Interviewer: A phenylalanine near the N-terminus stands out at this site, on a strand beside helices rich in arginine and lysine. It belongs to our target, a toxin from Gammaproteobacteria.

The target sequence: MSLFLISRAARGDLKNIAAYTQKTWGTEQRRSYIKELDRTFLFLAENPMSGTPCDYIISGLKKHRHESHTIFYENKDNSIFIVRVLHKSMDTESQLEKP

The starting nanobody: EVQLVESGGGLVQPGRSLTLSCAASGFTVSDSSLGWYRQAPGKQRELVAAILDGRTKYADSVKGRFTISRDNAKNSIYLQMNSLRPEDTALYYCAASEFGGFNEFDYWGQGTQVTVSS

How should we read the comparisons?

Designer: The structures and every shift in binding come from computation, not measurement. Each candidate is compared with its parent, the best design so far. Swaps are always in the nanobody, and numbering runs sequentially along each chain, not by an antibody scheme.

Interviewer: What does L52V do in CDR2?

Designer: Leu52 rests against target Phe4. With valine, predicted affinity falls, and no reliable binding pose emerges. The shorter side chain may fail to reach the ring.

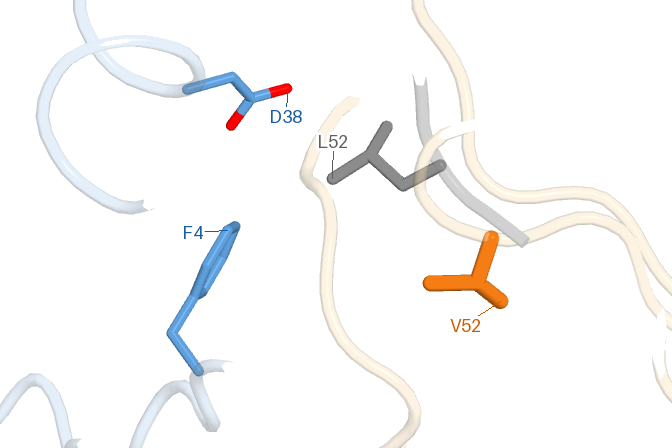
L52V near target Phe4 and Asp38, with the old side chain gray, the new one orange and target residues blue. The close-ups each come from a single predicted structure, whose polar contacts are dashed; the discussion ignores those that don't recur across predictions.

Interviewer: And K57Y, also in CDR2?

Designer: Lys57 lies against target Leu3. The candidate ranks higher and becomes the parent. Tyr57 touches both Met1 and Leu3 of the target, and a ring probably suits these greasy side chains better than a charge does.

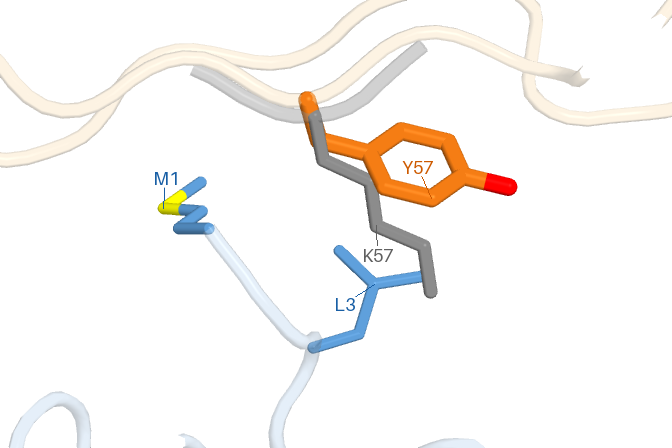
K57Y beside target Met1 and Leu3, with the old binder laid onto the new pose.

Interviewer: What about D53Q/R55Y?

Designer: Asp53 forms a salt bridge with target Arg39, while Arg55 pairs with target Glu46 and touches Met1 and Leu42. Predicted affinity rises, so both swaps carry forward. Gln53 hydrogen-bonds to the target's Lys35 backbone and touches Leu42, and Tyr55 covers target Met1, Leu42 and Glu46. Together they may gain more than the two salt bridges provide.

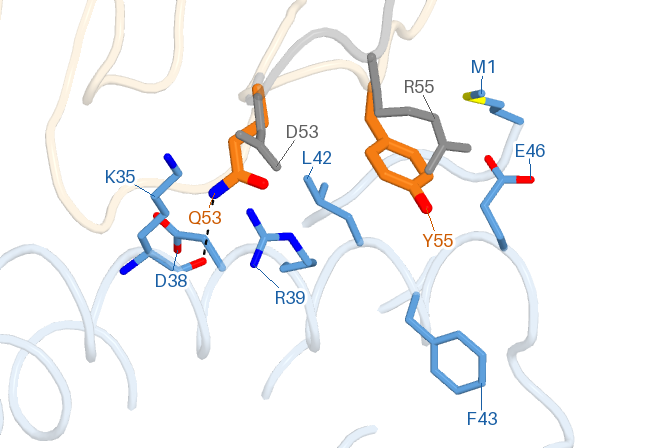
D53Q/R55Y among target Met1, Lys35, Arg39, Leu42 and Glu46.

Interviewer: How does G100S fare in CDR3?

Designer: Gly100 only grazes target Ile6 and Arg11. This candidate ranks far lower, without a dependable pose. Perhaps there is no room for a side chain, or the loop needs glycine's backbone freedom.

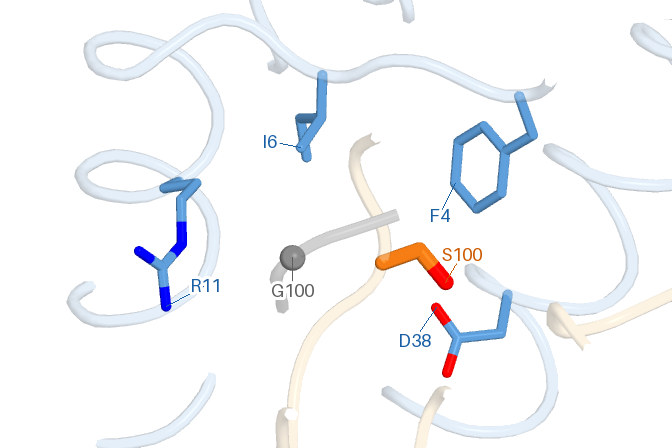
G100S laid onto the parent's pose, near target Phe4, Ile6, Arg11 and Asp38.

Interviewer: And S32Y in CDR1?

Designer: Ser32 has no consistent contact with the target. Predicted affinity rises, making this the new parent. Tyr32 has none either, so the contacts leave the gain unexplained.

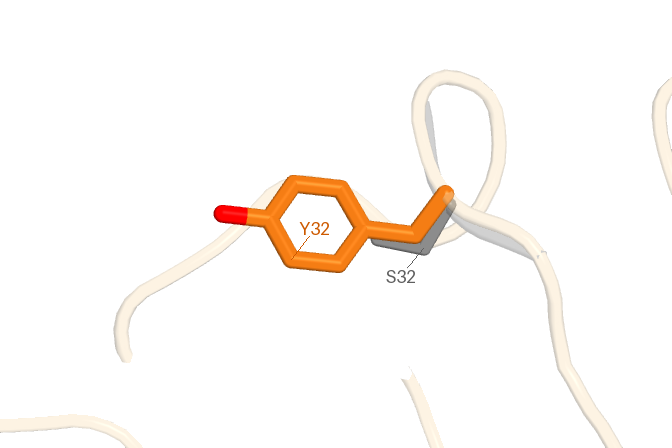
S32Y, with no target residue close enough to draw.

Interviewer: What happens with Q53D?

Designer: Gln53 holds the target's Lys35 backbone and touches its Leu42. Restoring aspartate makes predicted affinity fall sharply. The salt bridge to target Arg39 returns, but both glutamine contacts vanish. This isolates Gln53's contribution and suggests that its reach and hydrogen-bond donor matter more than charge pairing.

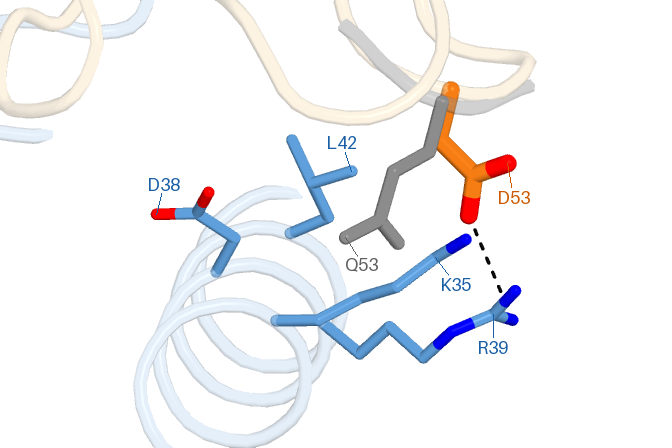
Q53D beside target Lys35, Asp38, Arg39 and Leu42.

Interviewer: How about G101I/N103F in CDR3?

Designer: Gly101 brushes target Phe4 and Ile6, while Asn103 touches target Leu5 and hydrogen-bonds to the Ile6 backbone. The pair ranks far lower and cannot be placed confidently. Crowding along the strand or loss of the bonding amide could be responsible.

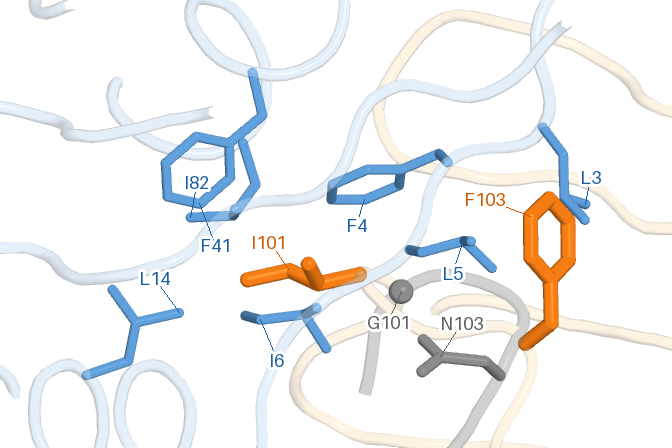
G101I/N103F laid onto the parent's pose, along target Leu3, Phe4, Leu5 and Ile6.

Interviewer: What comes of Y55R/S97F?

Designer: In this parent, Tyr55 hydrogen-bonds to the target's Ser2 backbone and covers its Leu42, Ala45 and Glu46. Ser97, in CDR3, skims target Arg11. Predicted affinity falls steeply. Arg55 meets target Met1 and pairs with Glu46, and Phe97 reaches target Phe4. These contacts may not replace the tyrosine's, though either swap could cause the loss.

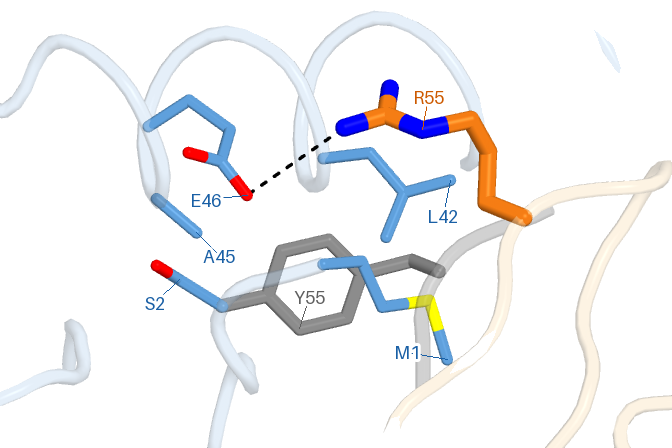
Y55R among target Met1, Ser2, Leu42, Ala45 and Glu46.

Interviewer: And Y55H/E104S?

Designer: Tyr55 starts with those same contacts, and CDR3's Glu104 leans on target Arg11. The candidate ranks lower. His55 touches target Leu42 and hydrogen-bonds to Glu46, while Ser104 touches and hydrogen-bonds to target Arg11. The smaller ring covers less surface, a plausible cost that cannot be separated from the loss of Glu104's charge.

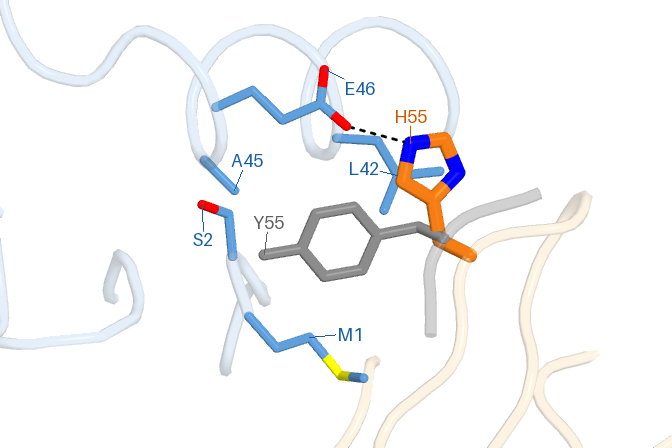
Y55H near target Ser2, Leu42, Ala45 and Glu46.

Interviewer: Where does G100W/E104D land?

Designer: Gly100 sits lightly by target Ile6 and Arg11, and Glu104 rests on that arginine. The pair ranks far lower, with no trustworthy pose. Given the serine result, I suspect the replacement of glycine, although the shorter acid may contribute.

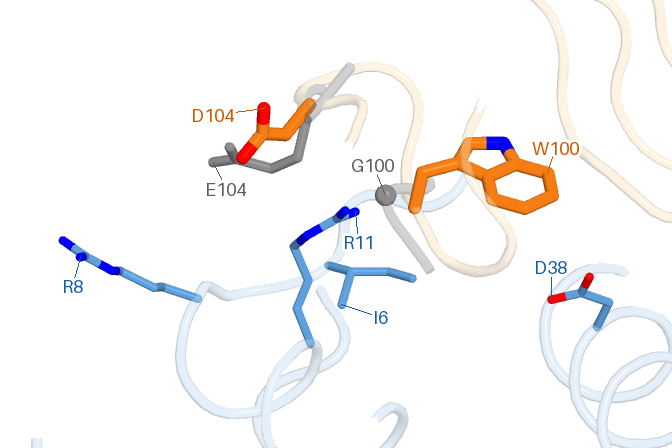
G100W/E104D near target Ile6, Arg8, Arg11 and Asp38.

Interviewer: What does Y57P do?

Designer: Tyr57 sits against target Leu3. There is a large fall in predicted affinity. Pro57 touches target Met1 and Leu3, but the nanobody's Gln53 loses its hydrogen bond and Tyr55 loses some packing. Proline may distort the backbone that positions CDR2.

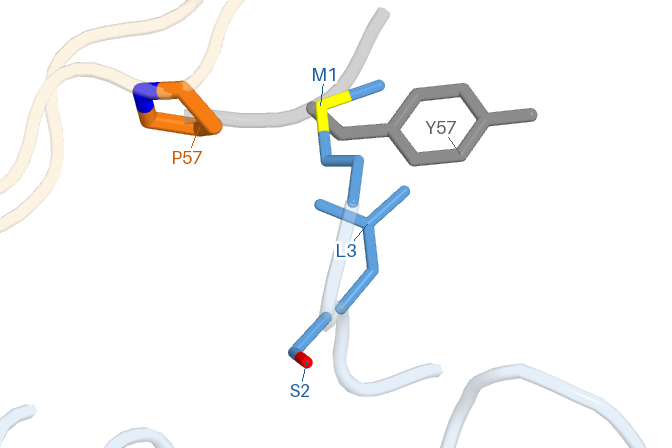
Y57P beside target Met1, Ser2 and Leu3.

Interviewer: And F102M/N103F?

Designer: Phe102 lies on target Leu3 and Phe4, bonding backbone to backbone with the latter. Asn103 continues along target Leu5 and Ile6. This candidate ranks far lower, and its pose is uncertain. Changing both probably disrupts the pairing with the strand, but their shares are unknown.

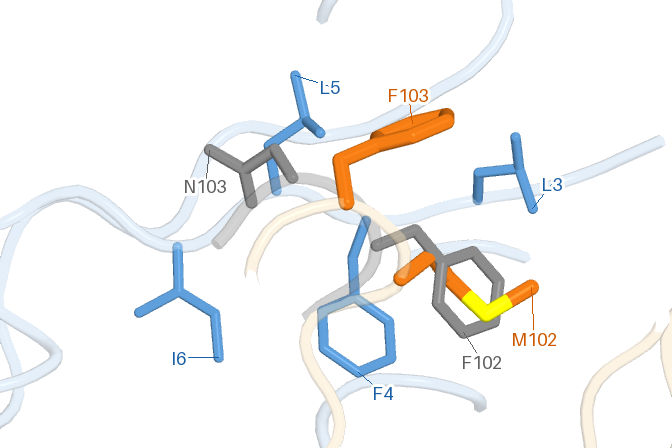
F102M/N103F along target Leu3, Phe4, Leu5 and Ile6.

Interviewer: What about G101E/N103H?

Designer: Gly101 skirts target Phe4 and Ile6, and Asn103 holds target Leu5 and the Ile6 backbone. Predicted affinity falls a long way. Glu101 touches target Ile6 and forms a salt bridge with Arg11, but His103 merely brushes target Leu5. The new charge pair seemingly cannot make up for losing the glycine, the hydrogen bond, or both.

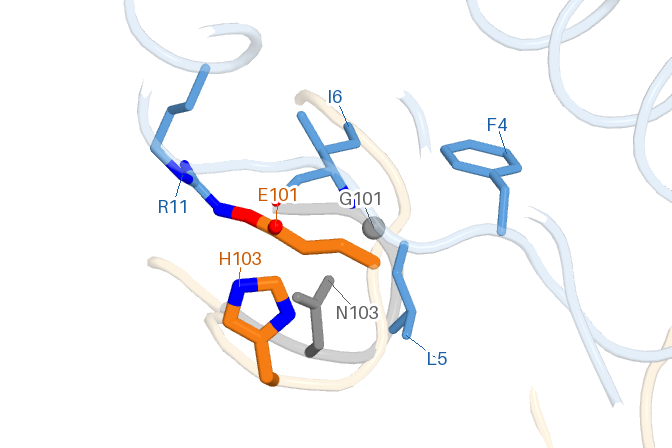
G101E/N103H near target Phe4, Leu5, Ile6 and Arg11.

Interviewer: How does F99G compare?

Designer: Phe99, in CDR3, nestles among target Leu14, Lys15, Ala18 and Ile34, and its backbone hydrogen-bonds to target Arg11. The glycine version ranks far lower. Gly99 only grazes target Arg11, Ile34 and Asp38, probably leaving the hydrophobic patch between the helices uncovered.

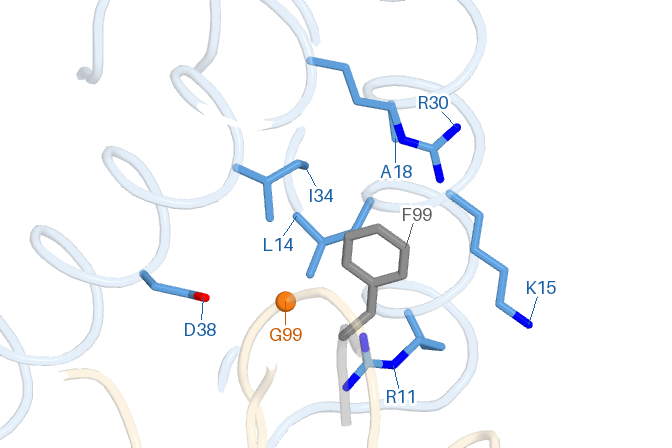
F99G among target Arg11, Leu14, Lys15, Ala18 and Ile34.

Interviewer: And S30Q/T56I, spanning CDR1 and CDR2?

Designer: Ser30 hardly reaches target Arg31, and Thr56 just skims target Met1. Predicted affinity falls heavily. Both replacements remain as marginal as before. The nanobody's Gln53 loses target Leu42 and its Tyr55 loses target Ala45, but other contacts appear, so the cause is unclear.

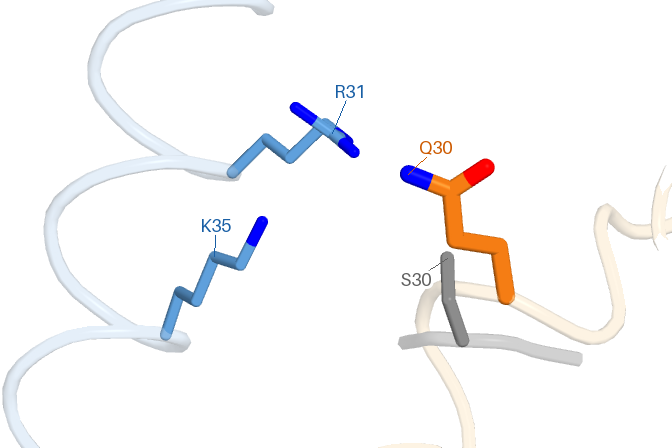
S30Q near target Arg31 and Lys35.

Interviewer: What does T56N do alone?

Designer: Thr56 has only that glancing contact with target Met1. The candidate ranks far lower. Asn56 is equally peripheral, yet the nanobody's Leu52 loses target Leu42 and its Tyr55 again loses target Ala45. Threonine may support CDR2's shape in a way that neither replacement does.

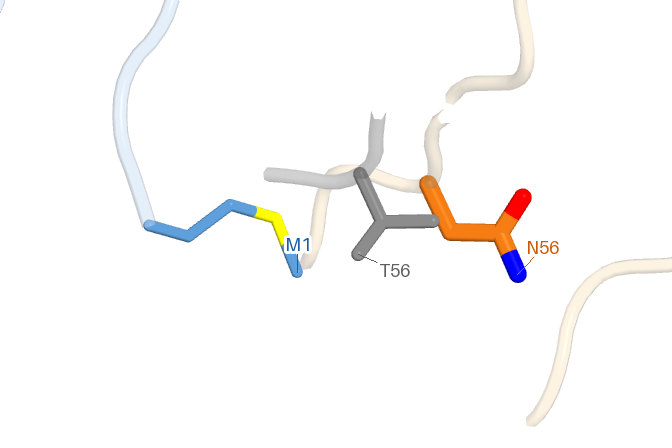
T56N beside target Met1.

Interviewer: Which design ranks highest overall?

Designer: The one carrying S32Y/D53Q/R55Y/K57Y. It ranks far higher than the start, and its interface is predicted with confidence.

Its sequence: EVQLVESGGGLVQPGRSLTLSCAASGFTVSDYSLGWYRQAPGKQRELVAAILQGYTYYADSVKGRFTISRDNAKNSIYLQMNSLRPEDTALYYCAASEFGGFNEFDYWGQGTQVTVSS

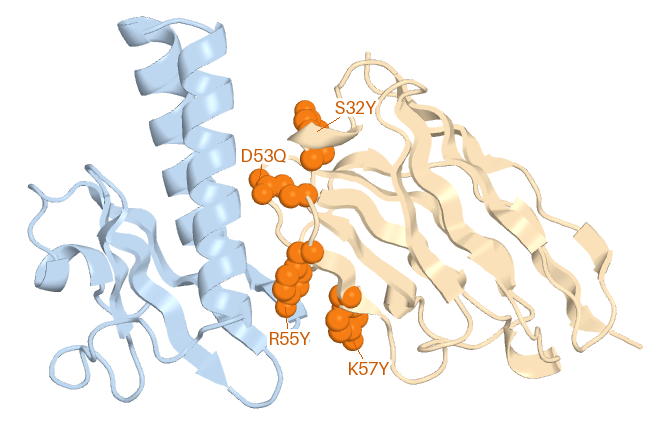
The final complex, with the target pale blue, the binder pale orange and the S32Y/D53Q/R55Y/K57Y side chains as orange spheres.

Interviewer: So what does this target want from a binder?

Designer: The predictions favor a CDR3 with a large hydrophobic side chain at 99, against the helices, and with Phe102 and Asn103 hydrogen-bonded along the strand, though neither of those two is tested alone. The nanobody's Asp31, Glu98 and Asp106 pair with target Arg31, Arg30 and Arg11 respectively, but no swap tests their importance.

In CDR2, they favor leucine at 52 against target Phe4, glutamine over aspartate at 53, and tyrosine at 57 over target Leu3. Tyrosine at 55 also appears suitable, although it only changes alongside other positions. In CDR1, Tyr32 helps the ranking without an evident contact.

They argue against shrinking the nanobody's Leu52 or Phe99, putting proline at 57, and replacing Thr56, Gly100 or possibly Gly101, however little those three touch. They also discourage giving up packing and hydrogen bonds to the target's backbone for a salt bridge, even on so charged a surface.